# Editing a minibinder against Holospora BolA

The surface covered by this binder combined one face of a helix with the neighbouring strands and loops of the transcriptional regulator BolA from Holospora. It offered aliphatic side chains, aromatic rings and positive charge. The starting design was a helical minibinder of 71 residues.

Target sequence: MNFTTDSSVTNVVWVHQQLIQAFPGALVTVTDTRKDDQHLSVHIITALFKDVSLIQRHRQVYSALQGETGYRVHALSLCTQTPEEAS

Starting binder: PKLSKKQEARILNLAKDDPELFSMVKQYINDINTSDVSDSEIKDVMDLLRLMFPDDSKIVSKIIEILKELL

Modelled complex:
């Protein structure tokens, strides 16, 4: 976790950094859908989601963002897949 | 617990004008109805919808009231 100079990074970059750290080996794509750094779309592909329900996958993703959604990032949508689901 | 077809229709109708919300609730409905979801997971869906869709708070609150019928 980076505790310094976070005000110099966009929320797109910040979210990407948190998710790469929380899901080693995952393919993470973060898109700023409204060009406001506040409405983000996350696509995350990892074998760590094997046999994990959609609800639990989303809990894991939001937990990795340390409760910062809702005030650091206004809205964040998710697409969560295993590599098999993505191919 | 499982959502009835009537409960599903109510949720989808509430979300019909927001494609992102509609897509997400459709996925959660499918997960709830095809898995053995616990009461804790139903509460997680409520929290997740509020986090994902802060601009739809009135609609999300109505959807949450339907999900509470399962508890």
């Amino acid at each position: 976790m980076n505790f310094t100079t976070d005000s110099s990074v966009t929320n797109v970059v910040w979210v990407h950094q948190q998710l790469i750290q929380a899901f080693p080996g995952a393919l993470v794509t973060v898109t700023d859908t409204r060009k406001d750094d506040q409405h983000l779309s996350v696509h995350i592909i990892t074998a760590l989601f094997k046999d994990v329900s959609l609800i639990q996958r989303h809990r894991q993703v939001y937990s990795a963002l340390q409760g910062e959604t809702g005030y650091r990032v206004h809205a964040l949508s998710l697409c969560t897949q295993t590599p098999e689901e993505a191919s | 617990p499982k959502l009835s077809k009537k409960q599903e229709a109510r949720i989808l109708n509430l979300a019909k004008d927001d494609p992102e919300l509609f897509s997400m609730v459709k996925q959660y409905i499918n997960d709830i109805n095809t898995s053995d979801v616990s009461d804790s997971e139903i509460k997680d869906v409520m929290d997740l919808l509020r986090l994902m869709f802060p601009d739809d708070s009135k609609i999300v609150s109505k959807i949450i009231e339907i999900l509470k019928e399962l508890l």

All structures and binding outcomes here are computed predictions, with no measured affinities behind them.

Target residues are always labelled as such; all others belong to the binder. In the starting model, helix 2 placed M24 against target H58 and D31 against target I55. Y28 lay against target L54, I55 and H58, hydrogen-bonding to the histidine. From helix 3, E41 and V45 met target I55, D44 formed a salt bridge with target R59, and L48, L51 and M52 gathered around target Y62. In the next loop, P54 and D55 reached target H74.

Each variant was made from, and compared with, the best design so far, called the reference.

## 1. Positions 28, 37 and 48

Y28->M, V37->A and L48->F were predicted to impair binding severely. In the reference, Y28 and L48 both lay against the target helix, while V37, in a loop, only grazed target I55. Methionine lacks the tyrosine ring and hydroxyl, and phenylalanine needs more room than leucine. Either might have mattered, but the variant could not be placed reliably on the target.

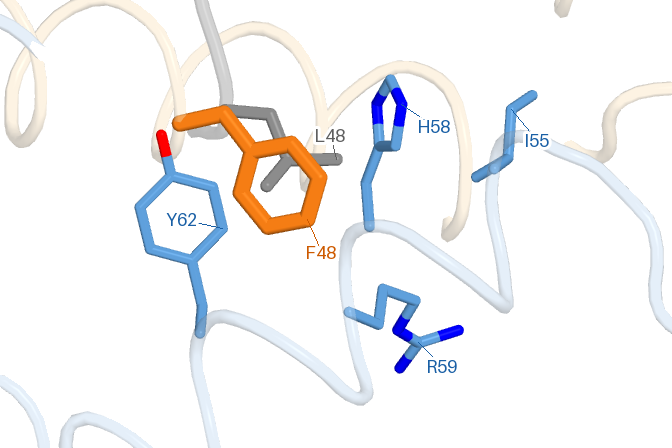
Binder edit L48->F near target I55, H58, R59 and Y62, with the old side chain gray, the new one orange and target residues blue. These views use one predicted model apiece and draw its polar contacts as dashes; the discussion ignores those that don't recur across predictions.

## 2. Positions 24 and 44

With M24->Y and D44->V, the modelled interaction got weaker. Y24 stayed against target H58 and added a hydrogen bond to the backbone of target L78. V44 touched target R59 but had no charge to sustain the salt bridge, and E41 and M52 lost some packing. These losses may have outweighed the new bond.

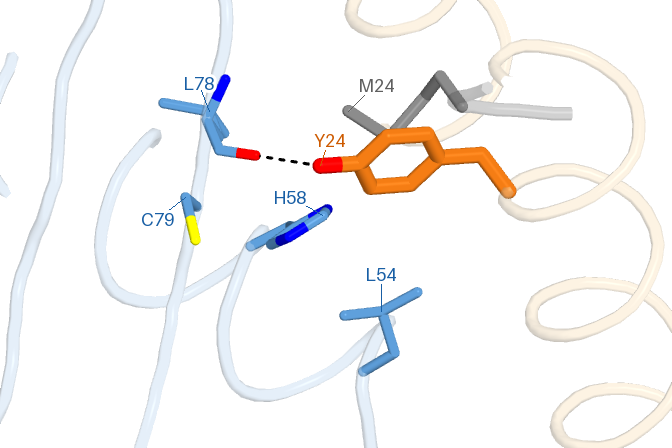
Binder edit M24->Y beside target L54, H58, L78 and C79.

## 3. Positions 28, 31 and 48

Y28->I, D31->T and L48->F had a strongly negative predicted effect. The shorter, branched I28 held none of the tyrosine's contacts, and the binder shifted. T31 met target L54 and I55, F48 kept the leucine's partners, and D18 and E20 gained salt bridges to target R34. Losing Y28 was a plausible cause, though not an isolated one.

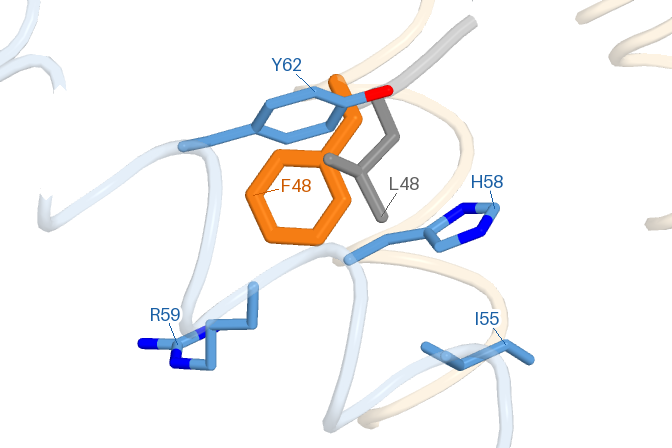
Binder edit L48->F among target I55, H58, R59 and Y62.

## 4. Positions 28, 44 and 55

Y28->K, D44->P and D55->Y made the modelled interaction much weaker. No dependable arrangement of the complex emerged. The edits removed the side chains that had bonded to target H58, R59, H39 and H74, and proline, lacking a backbone NH, may also have disturbed helix 3.

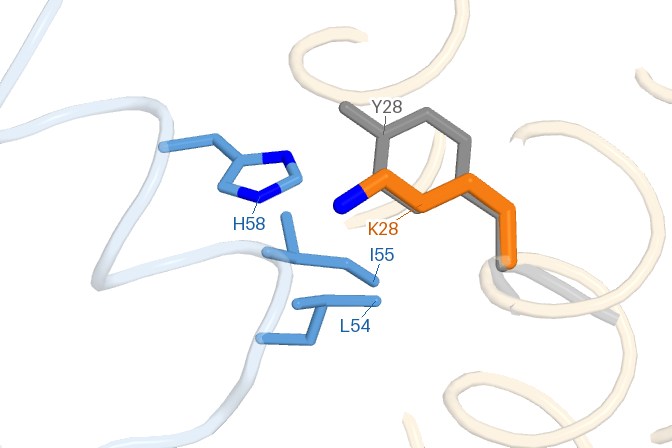
Binder edit Y28->K near target L54, I55 and H58, with the variant laid onto the earlier design's pose.

## 5. Positions 28 and 51

For Y28->M with L51->R, the predicted effect was strongly negative. R51 kept the packing against target Y62 and added a hydrogen bond to it. M28, however, only brushed target L54 and H58, and D31, M52 and P54 lost contacts. A flexible hydrophobic chain seemed a poor substitute for a ring that both packed and hydrogen-bonded.

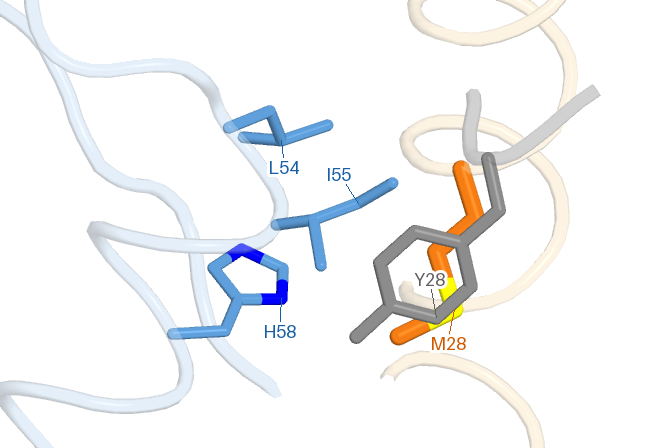
Binder edit Y28->M facing target L54, I55 and H58.

## 6. Positions 28, 41 and 44

Y28->Q, E41->Q and D44->E were predicted to impair binding greatly. E41 had hydrogen-bonded to target Q56 and D44 had paired with target R59, but the new complex was too uncertain to read. Since those two edits were chemically mild, suspicion fell on the missing ring at 28.

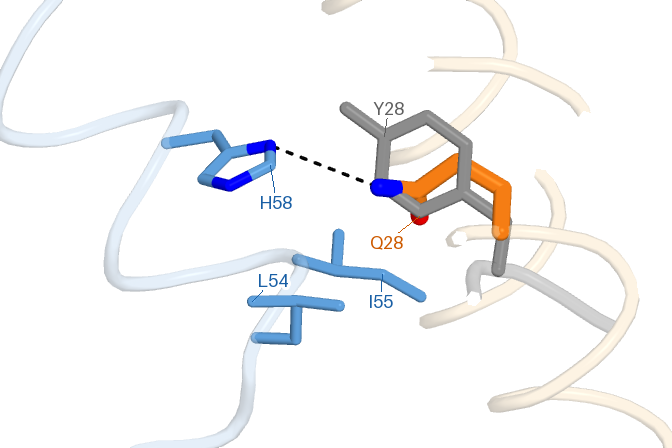
Binder edit Y28->Q beside target L54, I55 and H58.

## 7. Positions 26 and 61

K26->R and S61->A left predicted binding essentially unchanged. Neither position, in helices 2 and 4 respectively, held a lasting contact with the target before or after, which probably explains the tolerance. Elsewhere, D55 traded packing on target H74 for a salt bridge with target R34.

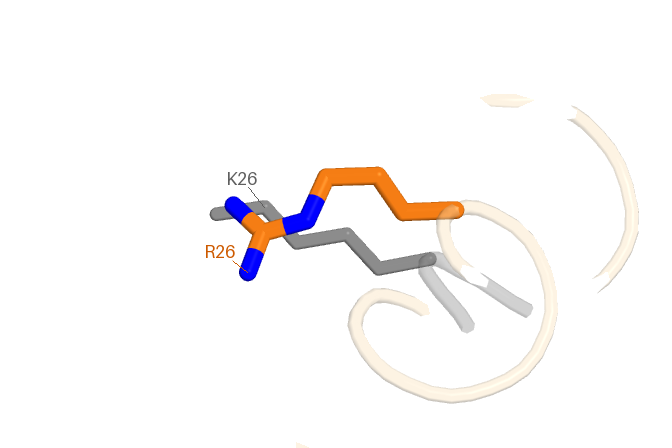
Binder edit K26->R, with no target residue close enough to be drawn.

## 8. Positions 6 and 27

The predicted effect of K6->S and Q27->L was neutral. Position 6, in helix 1, stayed out of the interface. L27 rested against target L54, which glutamine had only skimmed, but this extra hydrophobic contact brought no evident benefit. The starting design remained the reference.

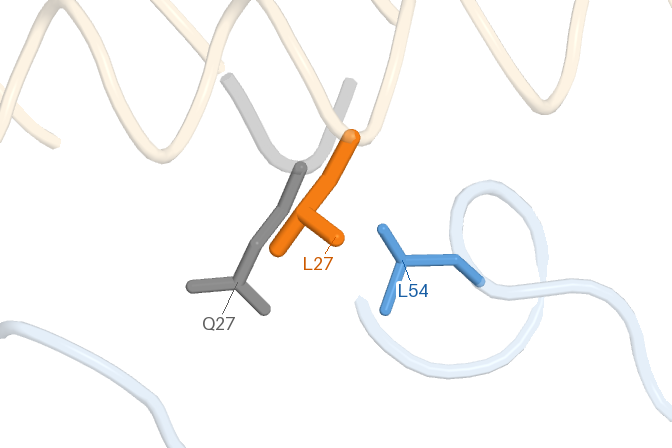
Binder edit Q27->L next to target L54.

## 9. Positions 6, 31 and 56

With K6->S, D31->E and D56->Y, the modelled interaction got stronger. S6 made no stable contact, and E31 lay against target I55 as aspartate had. Y56 just reached target R34 from a loop position that had been unengaged. These small differences did not clearly explain the gain. All three edits were carried into the new reference.

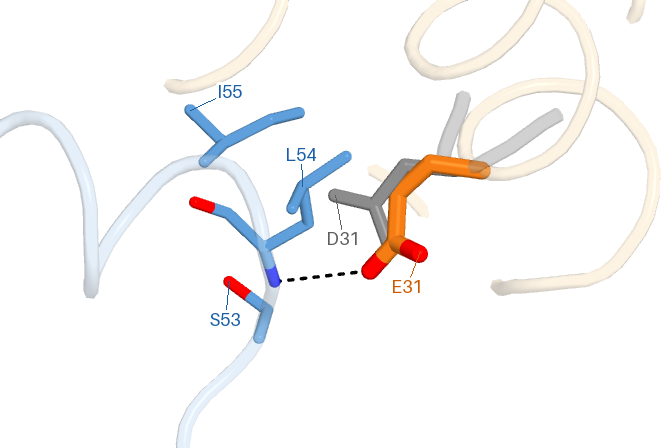
Binder edit D31->E near target S53, L54 and I55.

## 10. Positions 27, 41 and 51

Q27->F, E41->D and L51->M were predicted to impair binding sharply. F27 lay against target L54 and H58, while D41 and M51 kept their respective partners, target I55 and Y62. However, Y28 lost target L54, P54 lost target A75, and D55 lost its hydrogen bond to target H39. The new ring may have competed with neighbouring Y28.

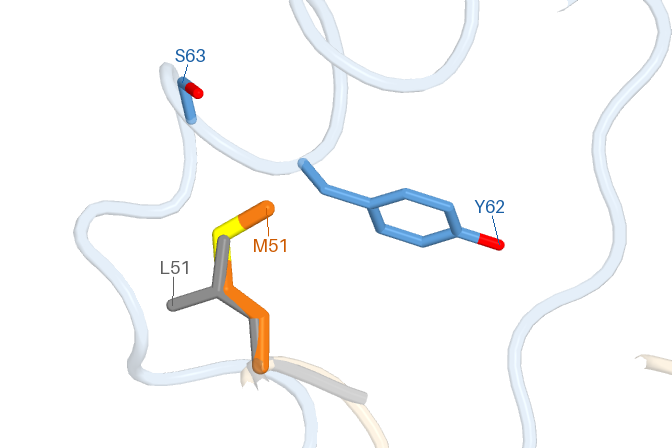
Binder edit L51->M near target Y62 and S63, with the old binder laid onto the new pose.

## 11. Positions 27 and 41

Q27->E and E41->Y produced a much weaker modelled interaction. Position 27 still only grazed target L54. Y41 remained on target I55, where D44 and L48 now also packed, while E31 lost that contact and L48 left target H58. The bulky tyrosine may have rearranged the fit along the helix, although the relocated negative charge could also have contributed.

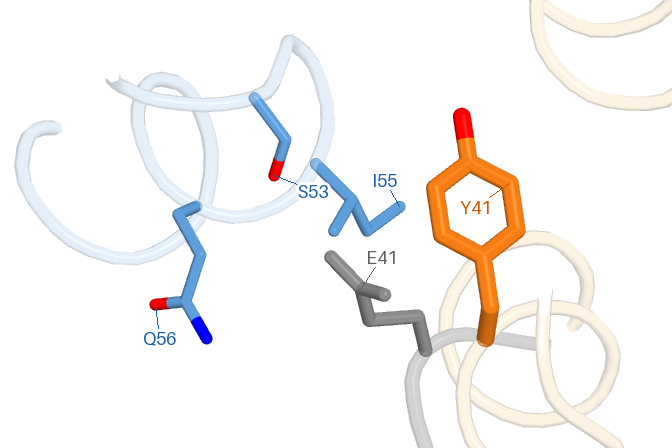
Binder edit E41->Y beside target S53, I55 and Q56.

## 12. Positions 28, 31 and 48

Together, Y28->I, E31->R and L48->V had a large negative predicted effect. The original residues had covered target L54, I55, H58 and Y62, whereas the variant found no trustworthy placement. Isoleucine and valine are smaller than the residues they replaced and branch near the backbone, so they may have fallen short of that surface.

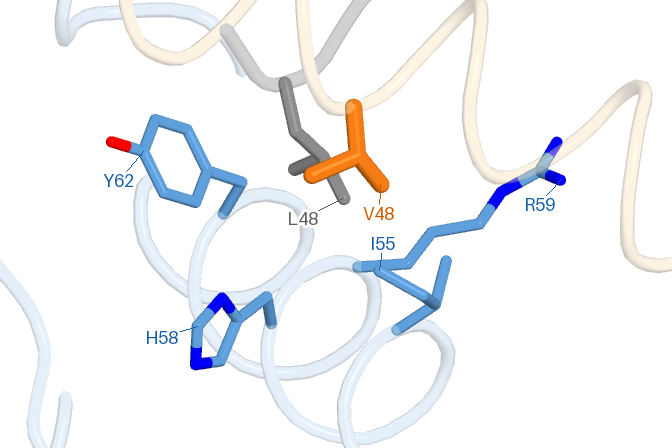
Binder edit L48->V near target I55, H58, R59 and Y62.

## 13. Position 31

E31->N alone was predicted to improve binding. The shorter, neutral side chain packed against target L54 instead of I55, and an amide may be easier than a carboxylate to accommodate beside these hydrophobic residues.

The effects also reached further. E20 gained a hydrogen bond to target T33, a salt bridge with target R34 and packing on target S77, while L48 and M52 gave up some contact with the target helix. This variant became the reference.

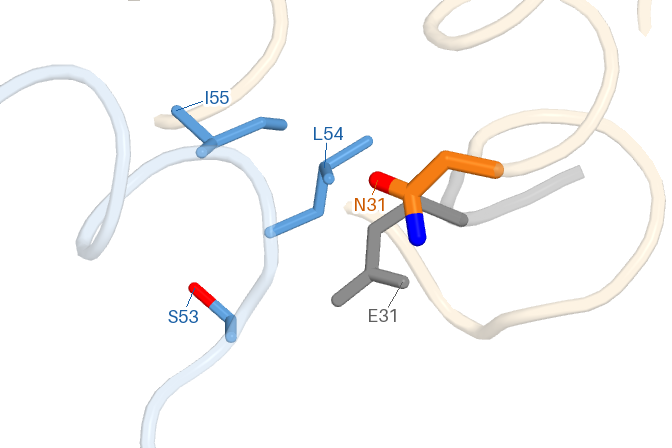
Binder edit E31->N alongside target S53, L54 and I55.

## 14. Positions 44 and 54

After D44->Y and P54->Q, the modelled interaction was about as strong as before. Y44 lost the salt bridge but still packed against target I55 and R59, and Q54 kept target G70 while losing target H74. The salt bridge thus appeared replaceable, perhaps because an aromatic ring can also associate with arginine. Neither edit was kept.

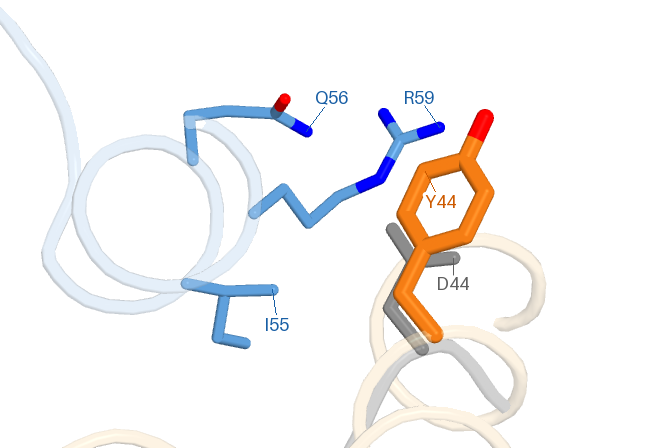
Binder edit D44->Y facing target I55, Q56 and R59.

## 15. Positions 24, 47 and 48

M24->L, D47->N and L48->N weakened the modelled interaction greatly. M24 had packed against target H58, S77 and L78, and L48 against target H58 and R59; their replacements made only glancing contacts. N47 lost a marginal contact with target R59, and F53 came away from target L76. Thinner hydrophobic cover around target H58 was a likely cause.

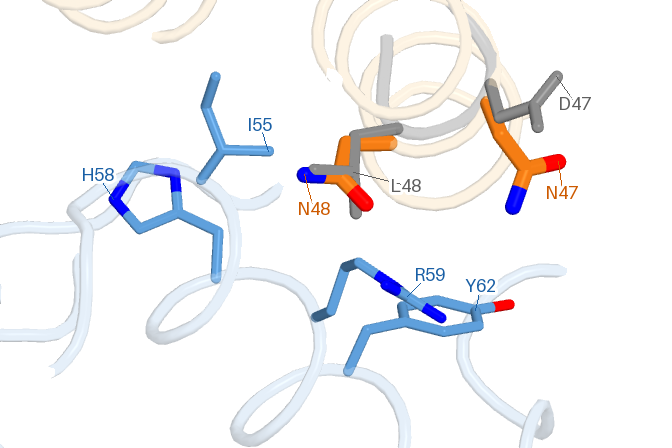
Binder edits L48->N and D47->N near target I55, H58, R59 and Y62.

## 16. Positions 18, 31 and 48

The predicted effect of D18->K, N31->D and L48->K was strongly negative. The binder moved, with K48 lying on target Y62 instead of H58 and R59. D31 gained hydrogen bonds to the backbone of target L54 and I55, but E20 lost target T33, R34 and S77. Both lysines replaced residues near target arginines, so charge repulsion may have contributed.

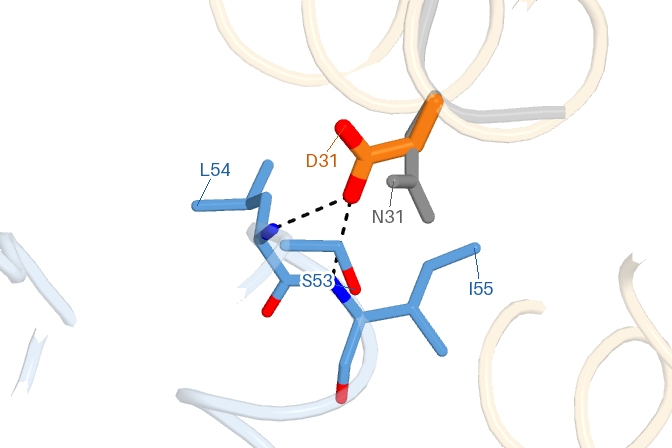
Binder edit N31->D near target S53, L54 and I55, with the old binder laid onto the new pose.

## 17. Positions 52 and 55

M52->N and D55->G strengthened the modelled interaction. N52 gave up packing on target L78 but retained the backbone hydrogen bond with target L76. Where D55 had packed against and hydrogen-bonded to target H74, G55 bonded to it backbone to backbone. D47 gained a salt bridge with target R59 and F53 reached target S77, although Y28 lost target I55.

Glycine's conformational freedom may have helped the loop settle beside the target strand, but the edits were not separated here. Both entered the reference.

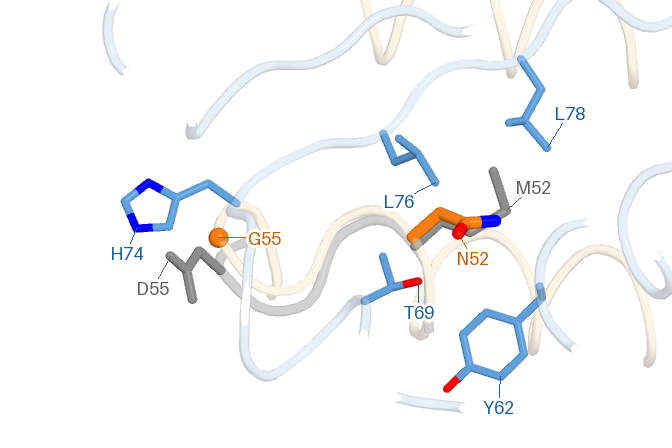
Binder edits M52->N and D55->G with target Y62, T69, H74, L76 and L78.

## 18. Positions 48 and 55

L48->K and G55->D were predicted to impair binding heavily. Lysine again left target H58 and R59 for target Y62, and D47 lost its salt bridge. D55 still engaged target H74, but without the bond between backbones. A positive charge seemed poorly suited beside target R59, though the reversal at 55 could have shared the blame.

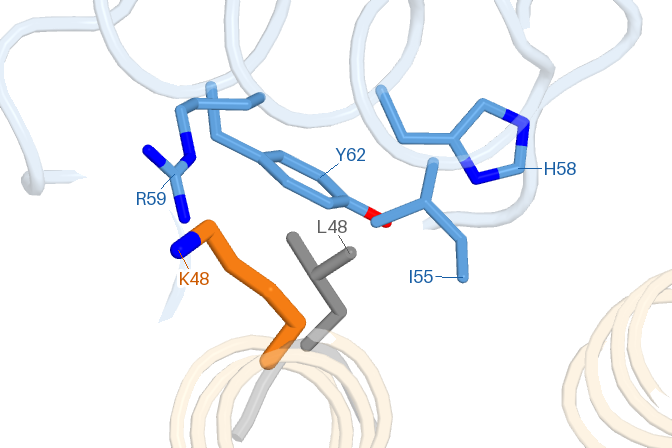
Binder edit L48->K among target I55, H58, R59 and Y62.

## 19. Positions 27 and 54

With Q27->F and P54->K, the modelled interaction became far weaker. In the reference, Q27 hydrogen-bonded to the backbone of target L78; phenylalanine could not, and lay against target C79. K54 kept target G70 and exchanged packing on target H74 for a backbone hydrogen bond. The lost glutamine bond, or a looser loop without proline, could account for the result.

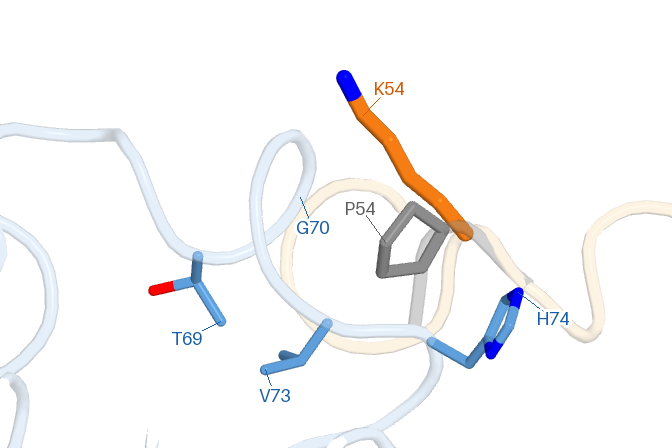
Binder edit P54->K near target T69, G70, V73 and H74.

## What this target wants from a binder

The best design overall was variant 17, which differed from the start by K6->S, D31->N, M52->N, D55->G and D56->Y. Its predicted binding was far better than that of the starting design, and its interface was modelled with confidence.

Final binder: PKLSKSQEARILNLAKDDPELFSMVKQYINNINTSDVSDSEIKDVMDLLRLNFPGYSKIVSKIIEILKELL

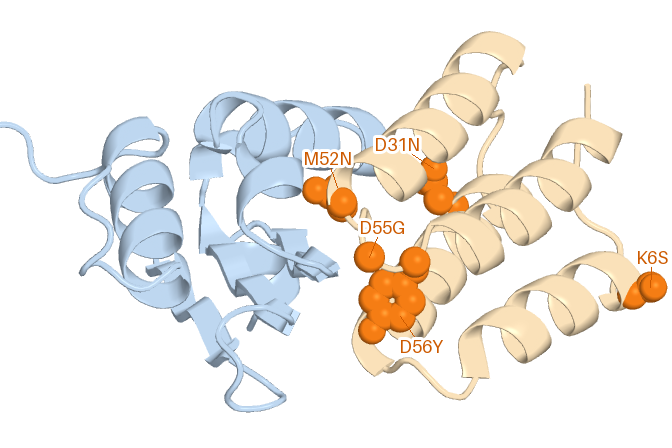
The whole final complex, with the target pale blue, the binder pale orange and side chains that differ from the start as orange spheres.

On the target helix, the predictions favored hydrophobic cover around target H58: methionine at 24, leucine at 48, and tyrosine at 28, which also supplied a hydrogen bond. Every variant that replaced Y28 or L48 fared far worse, although each carried other edits too. Neutral asparagine was preferred to glutamate at 31, beside target L54. E41 and V45 covered target I55, and L51 covered target Y62.

Around this patch, the favored design met arginines with acids: D18 and E20 at target R34, and D44 and D47 at target R59. Tyrosine at 44 appeared tolerable. Along the target strand and loop, it used hydrogen bonds to the backbone, from Q27 to target L78, N52 to target L76 and G55 to target H74. F53 and P54 packed alongside, and Y56 hydrogen-bonded to target R34 and H39.

With the caution that these edits came in combinations, the predictions argued against non-aromatic residues at 28, polar or differently sized residues at 48, phenylalanine at 27 and replacement of E41. New contacts were seldom enough to improve predicted binding when the packing of Y28 or L48 against target H58 was lost.